# Designing an antibody against small redox-active disulfide protein 2

The target is a bacterial protein, small redox-active disulfide protein 2, or possibly one domain of it. The binder is an antibody Fv.

Target sequence: MKKIQILGTGCAKCQKLAENTKQAADSLGLTYELEKITDINQIMSFGVMTTPGLAVDGKVLVTGKVPSVIDIEKMIG

Starting design: VH: EVQLVESGGGLVQPGGSLRLSCAASGFTISDYEMHWVRQAPGKGLEWVAYIDIELELTSYADSVKGRFTISADTSKNTAYLQMNSLRAEDTAVYYCARGDEALDDALDYWGQGTLVTVSS VL: DIQMTQSPSSLSASVGDRVTITCRASQSVIRLLAWYQQKPGKAPKLLIYSATSLQSGVPSRFSGSRSGTDFTLTISSLQPEDFATYYCQQLLDDPYTFGQGTKVEIK

Predicted complex (target, then binder):
Amino acid sequence: MKKIQILGTGCAKCQKLAENTKQAADSLGLTYELEKITDINQIMSFGVMTTPGLAVDGKVLVTGKVPSVIDIEKMIG
Amino acid sequence: EVQLVESGGGLVQPGGSLRLSCAASGFTISDYEMHWVRQAPGKGLEWVAYIDIELELTSYADSVKGRFTISADTSKNTAYLQMNSLRAEDTAVYYCARGDEALDDALDYWGQGTLVTVSS
Amino acid sequence: DIQMTQSPSSLSASVGDRVTITCRASQSVIRLLAWYQQKPGKAPKLLIYSATSLQSGVPSRFSGSRSGTDFTLTISSLQPEDFATYYCQQLLDDPYTFGQGTKVEIK
């Protein structure tokens, strides 16, 4: 099971990243748990300088953008 | 050369409607965020809304939510702000501006603005 | 909503002076802070993005810095064309709020 973290305070882009990531994970048939990390101190503890961010099992894969569903599939597959 | 040209401002009565246009040249609007920012006479800047065409995403300030709609027509390379149920406090110069992802979405180019006056 | 509080609201200065304007965010915005200059009757112009990065075409006398939630715009030697109103804007979370502005006037 993969733990997917969406790093963001709840902004519109943060929500879009979560939606695209769910679609990517579901398309790949992954077993996953998606958590939205909205506390700014927790977000910063991932070492990110921008939001939104996408992390899997604590490893940051992208920050500061919302990739397409297809690109996220490549990142988490 | 990047340019943004607003149009559609004017005098309108309270409760009325108006559509602003922001014609872009020198770049493709679907590659950027397009923002509306307003400034009441003698006052500071107030963020109103943005659209990200590629992400199919819009967002609005609470003061305009439900009354204003931001949209875009990529074939005309133009963004729009439909303003309904206008109030006196909506009186302002309305600027469109481009947000650049490479600049962490800072607004790097602005139009010269169009004046909207809401008065009986 | 994230509040941006600028200080001072206005200041008077002479050509050649070092000018410092401060913007405080009500919560951390990381580096997602921009500075704009606006002259009367004109659109704002981007000066600084990402708290410290100088926009292309902006004179090097302008600089930005960050300490926690406090952000500073500095003009090292004020020029006649720098008399304007300056705004900060946070870009962490919508609504993307501006500070109330700082007017820099001729002494």
């Amino acid at each position: 099971m993969k733990k997917i973290q969406i790093l963001g305070t709840g902004c519109a882009k943060c929500q879009k990243l979560a939606e695209n990531t769910k679609q990517a994970a579901d398309s790949l048939g992954l077993t996953y748990e998606l958590e939205k990390i909205t506390d700014i101190n927790q977000i910063m503890s991932f070492g990110v300088m921008t939001t939104p961010g996408l992390a899997v099992d604590g490893k940051v894969l992208v920050t500061g953008k919302v990739p397409s569903v297809i690109d996220i599939e490549k990142m988490i597959g | 050369e990047v340019q943004l040209v607003e149009s559609g401002g004017g005098l309108v009565q309270p409760g009325g409607s108006l559509r602003l246009s922001c014609a872009a040249s020198g770049f493709t609007i679907s590659d950027y965020e397009m923002h509306w920012v307003r400034q009441a006479p003698g006052k500071g800047l107030e963020w109103v809304a943005y659209i990200d065409i590629e992400l199919e995403l819009t967002s609005y300030a609470d003061s305009v939510k439900g009354r204003f709609t931001i949209s875009a027509d990529t074939s005309k390379n133009t963004a729009y702000l439909q303003m309904n149920s206008l109030r006196a406090e909506d009186t302002a110069v309305y600027y469109c501006a481009r947000g650049d992802e490479a600049l962490d979405d800072a607004l790097d180019y602005w139009g010269q603005g169009t004046l909207v006056t809401v008065s009986s | 909503d994230i509040q941006m509080t600028q200080s001072p609201s206005s200041l008077s200065a002479s050509v050649g002076d070092r000018v410092t304007i401060t913007c405080r965010a009500s919560q951390s915005v990381i580096r997602l802070l921009a500075w704009y200059q606006q002259k009367p009757g004109k659109a704002p112009k981007l000066l600084i993005y990402s708290a410290t990065s100088l926009q292309s075409g902006v004179p090097s006398r302008f600089s930005g810095s960050r300490s926690g939630t406090d952000f500073t715009l500095t003009i090292s030697s004020l020029q006649p064309e720098d008399f304007a109103t300056y705004y900060c804007q946070q870009l962490l979370d919508d609504p993307y709020t501006f500070g109330q502005g700082t007017k820099v006037e001729i002494k």

The site spans helices and loops. It includes a stretch with Thr9, Cys11, Ala12, Lys13 and Lys16, a patch with Ile40, Met49, Thr50 and Thr51, and a loop carrying Lys65 and Val66. Antibody residues are marked heavy or light and numbered sequentially along each chain; unmarked residues are the target's.

All structures and binding effects here are computed, and none has been measured. Each candidate is made from, and compared with, the best design so far, called the incumbent.

## 1. What does light Ile30→Val/Asp94→Ser do?

Prediction: It is a far poorer predicted binder, with no reliable pose. In the incumbent, light Ile30 rests against Ile40 and Met49, and light Asp94 hydrogen-bonds to the Ala12 backbone. Both replacements are shorter and may fall short of these partners.

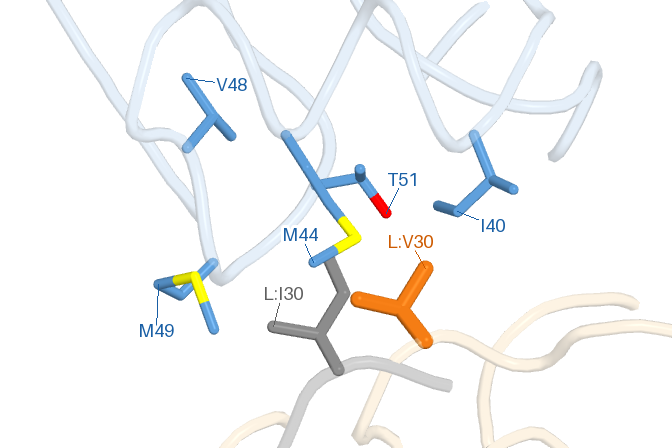
Light Ile30→Val beside Ile40, Met44 and Met49, with the old side chain gray, the new one orange and target residues blue. Only one of the repeated predictions is pictured each time, with dashes for its possible hydrogen bonds; the text goes by what most predictions agree on, which may be fewer bonds.

## 2. How does heavy Glu54→Lys fare?

Prediction: The substitution is predicted to be neutral, so the incumbent stays. Neither side chain at this CDR-H2 position keeps a contact with the target, which probably explains why reversing the charge is tolerated. Neighbouring heavy Leu55 gains packing against Lys16.

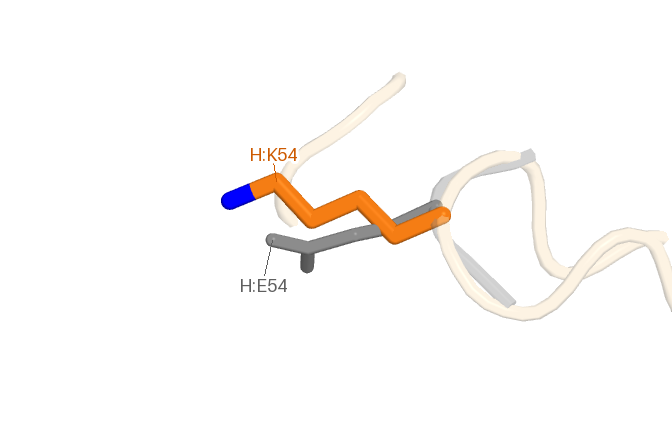
Heavy Glu54→Lys, with no target residue close enough to draw.

## 3. What follows from heavy Leu57→Ala/Asp104→Ser?

Prediction: The pair is predicted to weaken binding greatly, and the complex cannot be placed with confidence. Heavy Leu57 covers Ala12 and Lys13, while heavy Asp104 only grazes Thr50. Losing leucine's nonpolar surface is a plausible cause, though it is not tested alone.

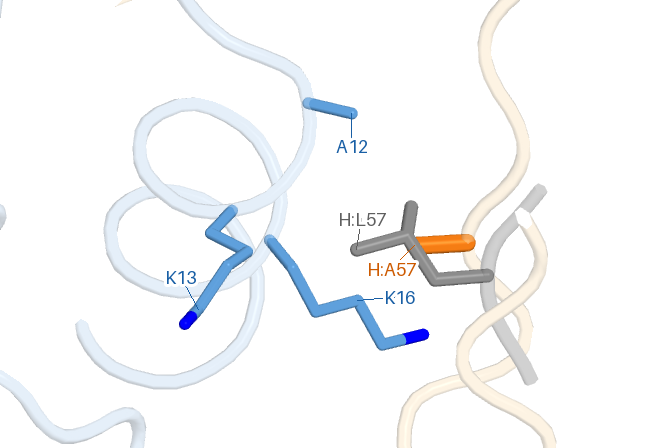
Heavy Leu57→Ala near Ala12, Lys13 and Lys16.

## 4. What about heavy Tyr50→Gly/Asp52→Gly with light Leu92→Ser?

Prediction: By the model, this candidate is much less likely to bind, and its pose is uncertain. Heavy Tyr50 brushes Ala12 and Lys13, heavy Asp52 has no lasting contact, and light Leu92 lies against Thr51. The glycines may loosen CDR-H2, while serine gives up hydrophobic bulk in CDR-L3.

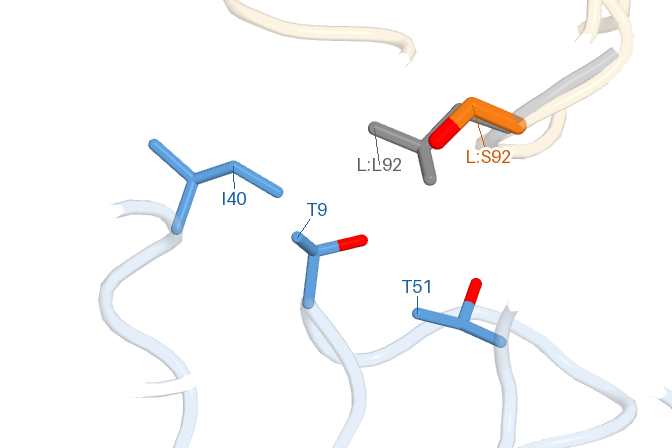
Light Leu92→Ser, laid onto the earlier design's pose, near Thr9, Ile40 and Thr51.

## 5. What is the effect of heavy Leu57→Phe/Asp104→Asn with light Ser28→Asp?

Prediction: The combination is predicted to be strongly deleterious, leaving no dependable pose. A rigid ring replaces heavy Leu57 against Ala12 and Lys13, heavy position 104 loses its charge near Thr50, and light position 28 gains one where serine meets nonpolar Ile40. Their effects cannot be separated here.

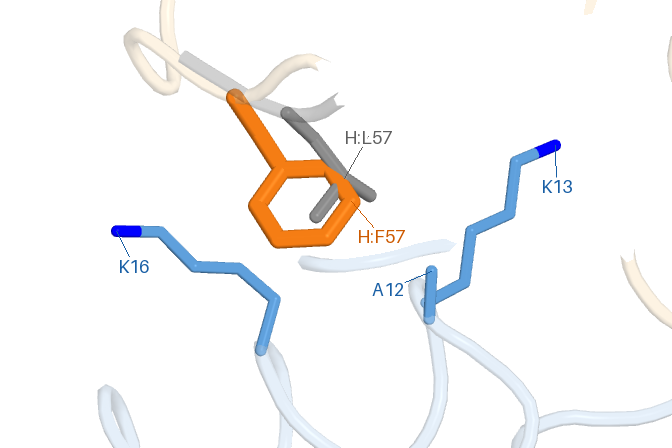
Heavy Leu57→Phe beside Ala12, Lys13 and Lys16.

## 6. How does light Leu92→Asn/Asp93→Phe compare?

Prediction: Binding is predicted to diminish sharply, and no convincing complex emerges. Light Leu92 contacts Thr51, and light Asp93 hydrogen-bonds to Thr9 while touching Cys11. Phenylalanine's side chain cannot make that bond, and asparagine is a polar substitute for leucine, so both may be mismatched.

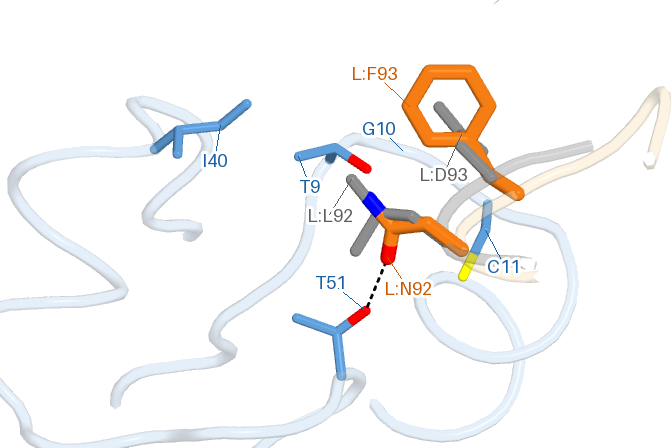
Light Leu92→Asn/Asp93→Phe near Thr9, Cys11, Ile40 and Thr51.

## 7. What does heavy Ile29→Val/Leu107→Phe with light Leu33→Phe do?

Prediction: This is a better predicted binder and becomes the incumbent. None of these positions holds a target contact before or after, but light Leu92 now packs against Ile40. Repacking within the antibody may adjust the loops, although no single substitution can take the credit.

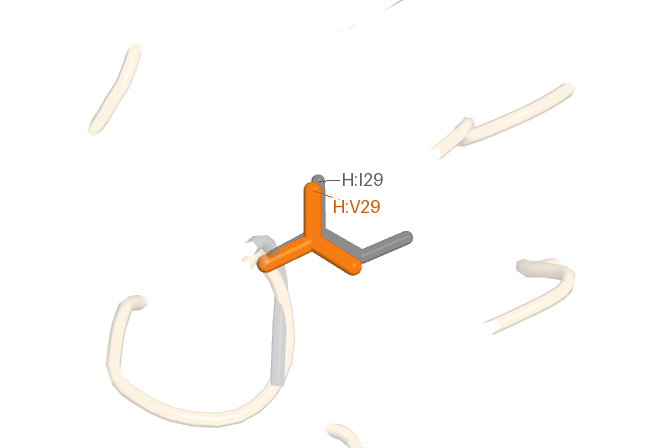
Heavy Ile29→Val, with no target residue within drawing range.

## 8. What comes of light Arg31→Ile/Asp94→Tyr?

Prediction: The pair is predicted to weaken binding severely, with the pose left unresolved. Light Arg31 lies along Met49 and Thr50, and light Asp94 bonds to the Ala12 backbone. Branched isoleucine lacks arginine's reach, and tyrosine may be too bulky to replace a carboxylate there.

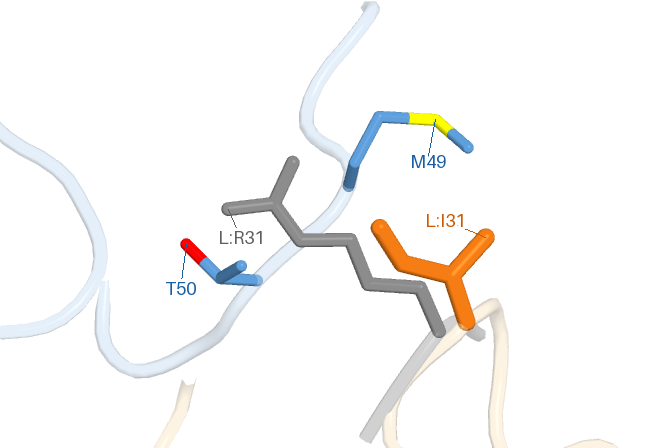
Light Arg31→Ile next to Met49 and Thr50.

## 9. How does heavy Asp104→Glu/Asp105→Asn with light Tyr96→Met fare?

Prediction: It is a poorer predicted binder and is set aside. Heavy Glu104 turns a glancing contact with Thr50 into a hydrogen bond. Heavy position 105 loses its salt bridge to Lys13, and light position 96 loses its faint touch on that lysine. Meanwhile, heavy Asp52 forms a salt bridge with Lys13, and heavy Glu33 and Leu55 pack against it. With so much gained, the contacts do not explain the decline.

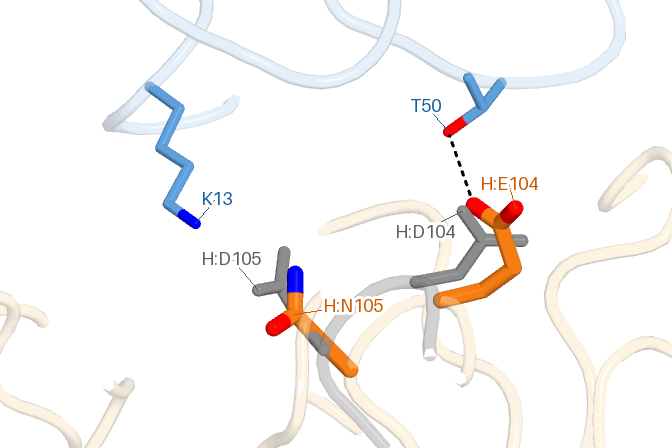
Heavy Asp104→Glu/Asp105→Asn with Lys13 and Thr50.

## 10. What about heavy Asp105→Asn with light Asp94→Glu?

Prediction: The pair is predicted to strengthen binding, and both substitutions are carried forward. The longer light Glu94 keeps the bond to the Ala12 backbone and adds packing on Cys11. Heavy Asn105 only skims Lys13, which again trades that salt bridge for one with heavy Asp52 and gains packing from heavy Glu33 and Leu55. Candidate 9 shares this rearrangement, so heavy Asn105 probably causes it, but it does not guarantee improvement.

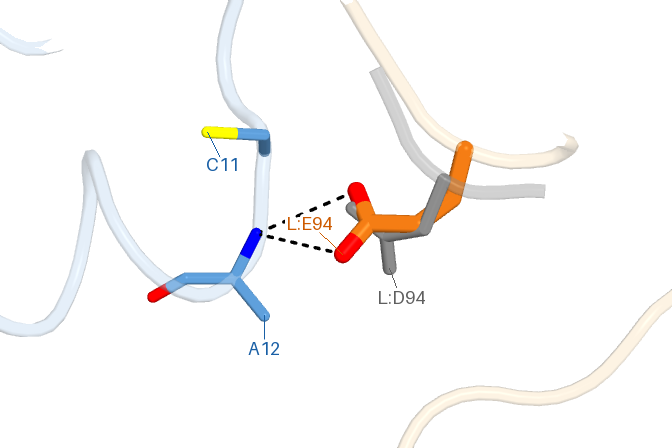
Light Asp94→Glu beside Cys11 and Ala12.

## 11. What follows from heavy Asp52→Glu/Glu101→Tyr/Asn105→Asp?

Prediction: The model makes this candidate far less likely to bind. Heavy Tyr101 packs against Gly64 and Lys65, which the glutamate only brushes, and heavy Asp105 recovers its salt bridge to Lys13. However, heavy position 52 loses its own bridge, and heavy Leu55 no longer packs on the lysine. This suggests that how Lys13 is held matters more than the added aromatic contact.

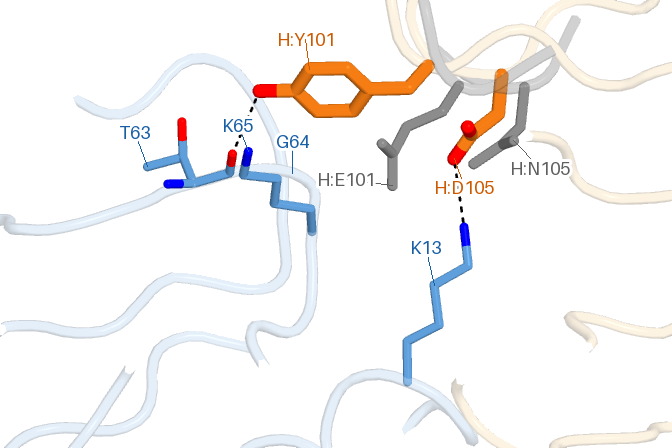
Heavy Glu101→Tyr/Asn105→Asp with Lys13, Gly64 and Lys65.

## 12. What does light Leu32→Tyr do?

Prediction: This lone substitution is predicted to be highly deleterious, and no trustworthy pose remains. Light Leu32 in CDR-L1 sits against Thr50. The space there probably suits a compact aliphatic group and cannot take tyrosine's ring and hydroxyl.

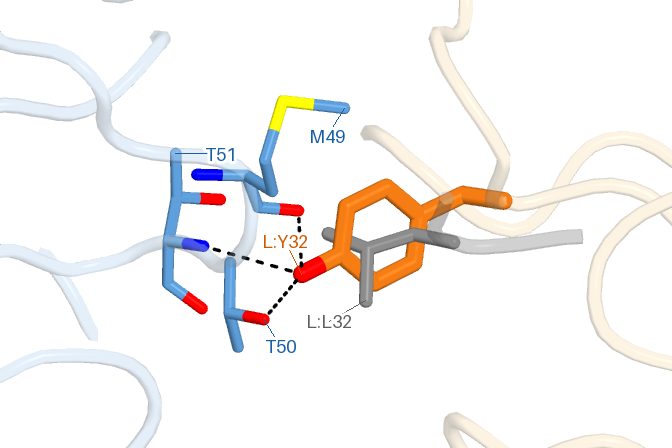
Light Leu32→Tyr near Met49, Thr50 and Thr51.

## 13. How does heavy Tyr50→Leu/Asp104→Lys with light Leu92→Gly compare?

Prediction: It is a much poorer predicted binder, without a settled pose. Glycine removes the light Leu92 side chain that meets Ile40. Heavy Tyr50 has only marginal contact with Ala12 and Lys13, as does heavy Asp104 with Thr50, but adding a positive charge opposite a lysine-bearing site may also hurt.

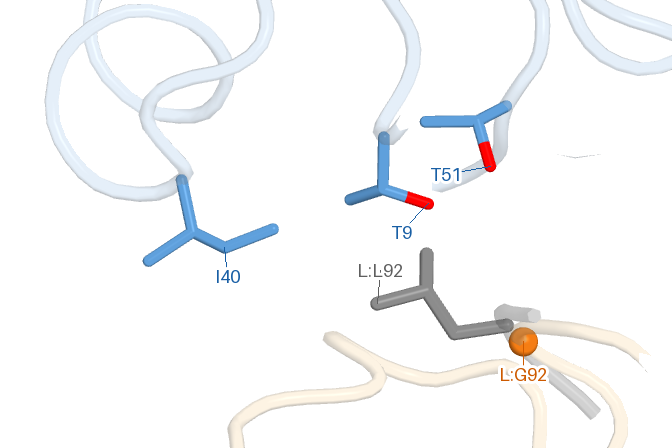
Light Leu92→Gly near Thr9, Ile40 and Thr51.

## 14. What is the effect of heavy Leu57→Asn with light Leu92→Ile?

Prediction: Together they are predicted to diminish binding greatly, and the pose is in doubt. Heavy Leu57 spans Ala12, Lys13 and Lys16, whose carbon-rich surfaces probably suit leucine better than a polar amide. Isoleucine keeps light position 92 hydrophobic, but its earlier branch may change the fit against Ile40.

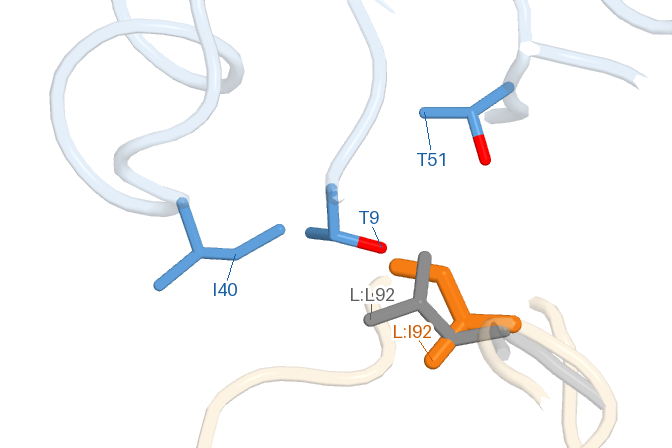
Light Leu92→Ile, laid onto the earlier design's pose, with Thr9, Ile40 and Thr51.

## 15. How does light Ile30→Leu fare?

Prediction: It is predicted to boost binding and gives the new incumbent. Light Leu30 keeps Ile40 and Met49 and also reaches Met44 and Thr50. Light Arg31 gains a backbone-to-backbone hydrogen bond with Met49, while light Ser28 loses its contact with Ile40. Leucine branches farther from the backbone, which seems to fit this hydrophobic patch better.

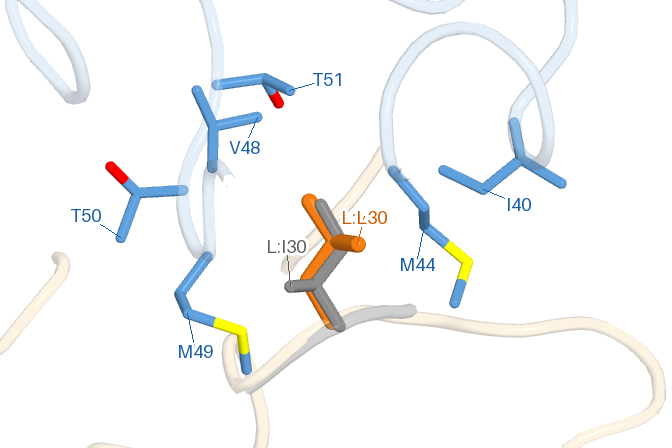
Light Ile30→Leu among Ile40, Met44, Met49 and Thr50.

## 16. What does heavy Leu57→Phe do alone?

Prediction: It is predicted to weaken binding substantially. The ring still meets Ala12 and Lys13 but loses Lys16. Lys13 also loses its salt bridge with heavy Asp52 and its packing with heavy Glu33 and Leu55. The bulkier residue apparently disturbs the arrangement around that lysine, and may have contributed to candidate 5's result.

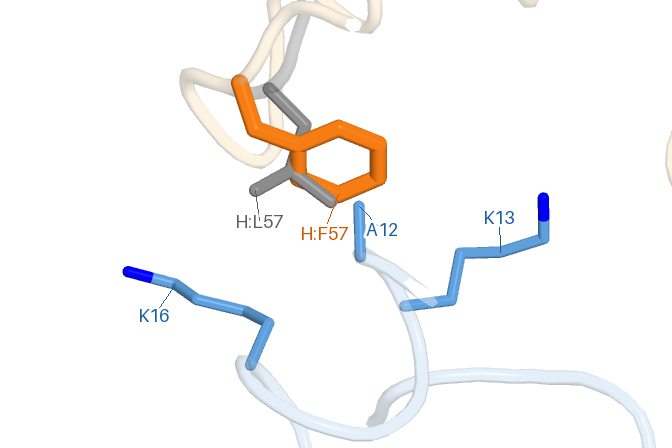
Heavy Leu57→Phe with Ala12, Lys13 and Lys16.

## 17. What comes of heavy Asp52→Tyr with light Glu94→Arg?

Prediction: By the model, binding becomes far less likely, and no firm pose is found. Heavy Asp52 pairs with Lys13, while light Glu94 touches Cys11 and bonds to the Ala12 backbone. Tyrosine cannot form the salt bridge, and arginine is probably ill suited to replace a hydrogen-bond acceptor.

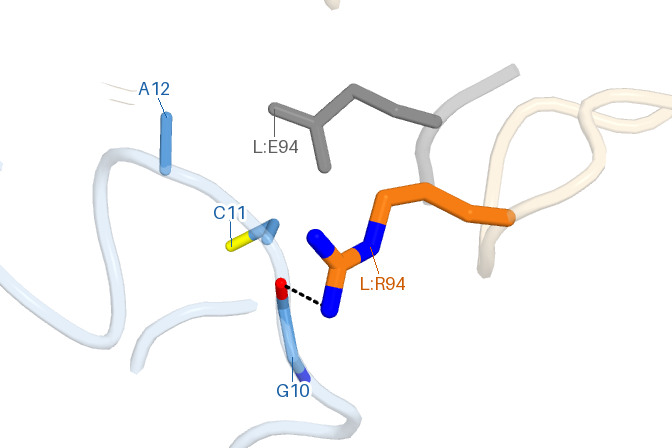
Light Glu94→Arg near Gly10, Cys11 and Ala12.

## 18. What about heavy Ile53→Leu/Glu56→Asp?

Prediction: Predicted binding is essentially unchanged, and the incumbent is kept. Both substitutions are conservative, and neither CDR-H2 position engages the target before or after, which likely accounts for the tolerance.

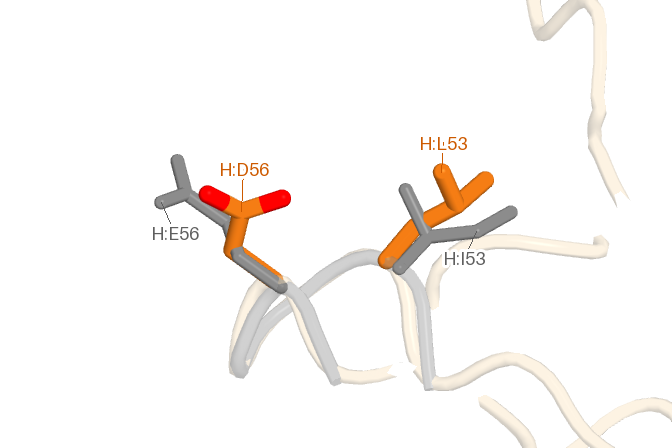
Heavy Ile53→Leu/Glu56→Asp, with no target residue near enough to show.

## Which design comes out on top?

Candidate 15 is a far better predicted binder than the start, with a confidently modelled interface. It carries heavy Ile29→Val/Asp105→Asn/Leu107→Phe and light Ile30→Leu/Leu33→Phe/Asp94→Glu.

Final design: VH: EVQLVESGGGLVQPGGSLRLSCAASGFTVSDYEMHWVRQAPGKGLEWVAYIDIELELTSYADSVKGRFTISADTSKNTAYLQMNSLRAEDTAVYYCARGDEALDNAFDYWGQGTLVTVSS VL: DIQMTQSPSSLSASVGDRVTITCRASQSVLRLFAWYQQKPGKAPKLLIYSATSLQSGVPSRFSGSRSGTDFTLTISSLQPEDFATYYCQQLLDEPYTFGQGTKVEIK

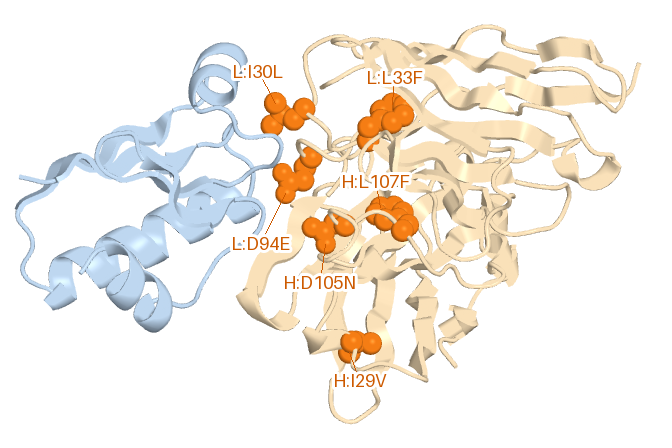
The final complex, with the target pale blue, the binder pale orange and side chains that differ from the start as orange spheres.

## What does this target want from a binder?

Around Lys13, the predictions favor acids for salt bridges and leucines for packing: heavy Glu33, Asp52, Leu55 and Leu57, with neutral asparagine at heavy 105. Heavy Leu55 also meets Val66, and heavy Leu57 covers Ala12 and Lys16.

On the patch formed by Ile40, Met44, Met49 and Thr50, they favor leucines at light 30, 32 and 92, with light Arg31 lying along Met49. Near Thr9, Cys11 and Ala12, they favor hydrogen-bonding carboxylates, light Asp93 and Glu94.

The clearest things to avoid are phenylalanine at heavy 57 and tyrosine at light 32, each predicted to be very costly alone. Every candidate that replaces light Leu92 or removes the acid at light 93 or 94 also fares badly in the model, though always alongside other substitutions. Heavy 53, 54 and 56 tolerate the changes tried, without predicted gain.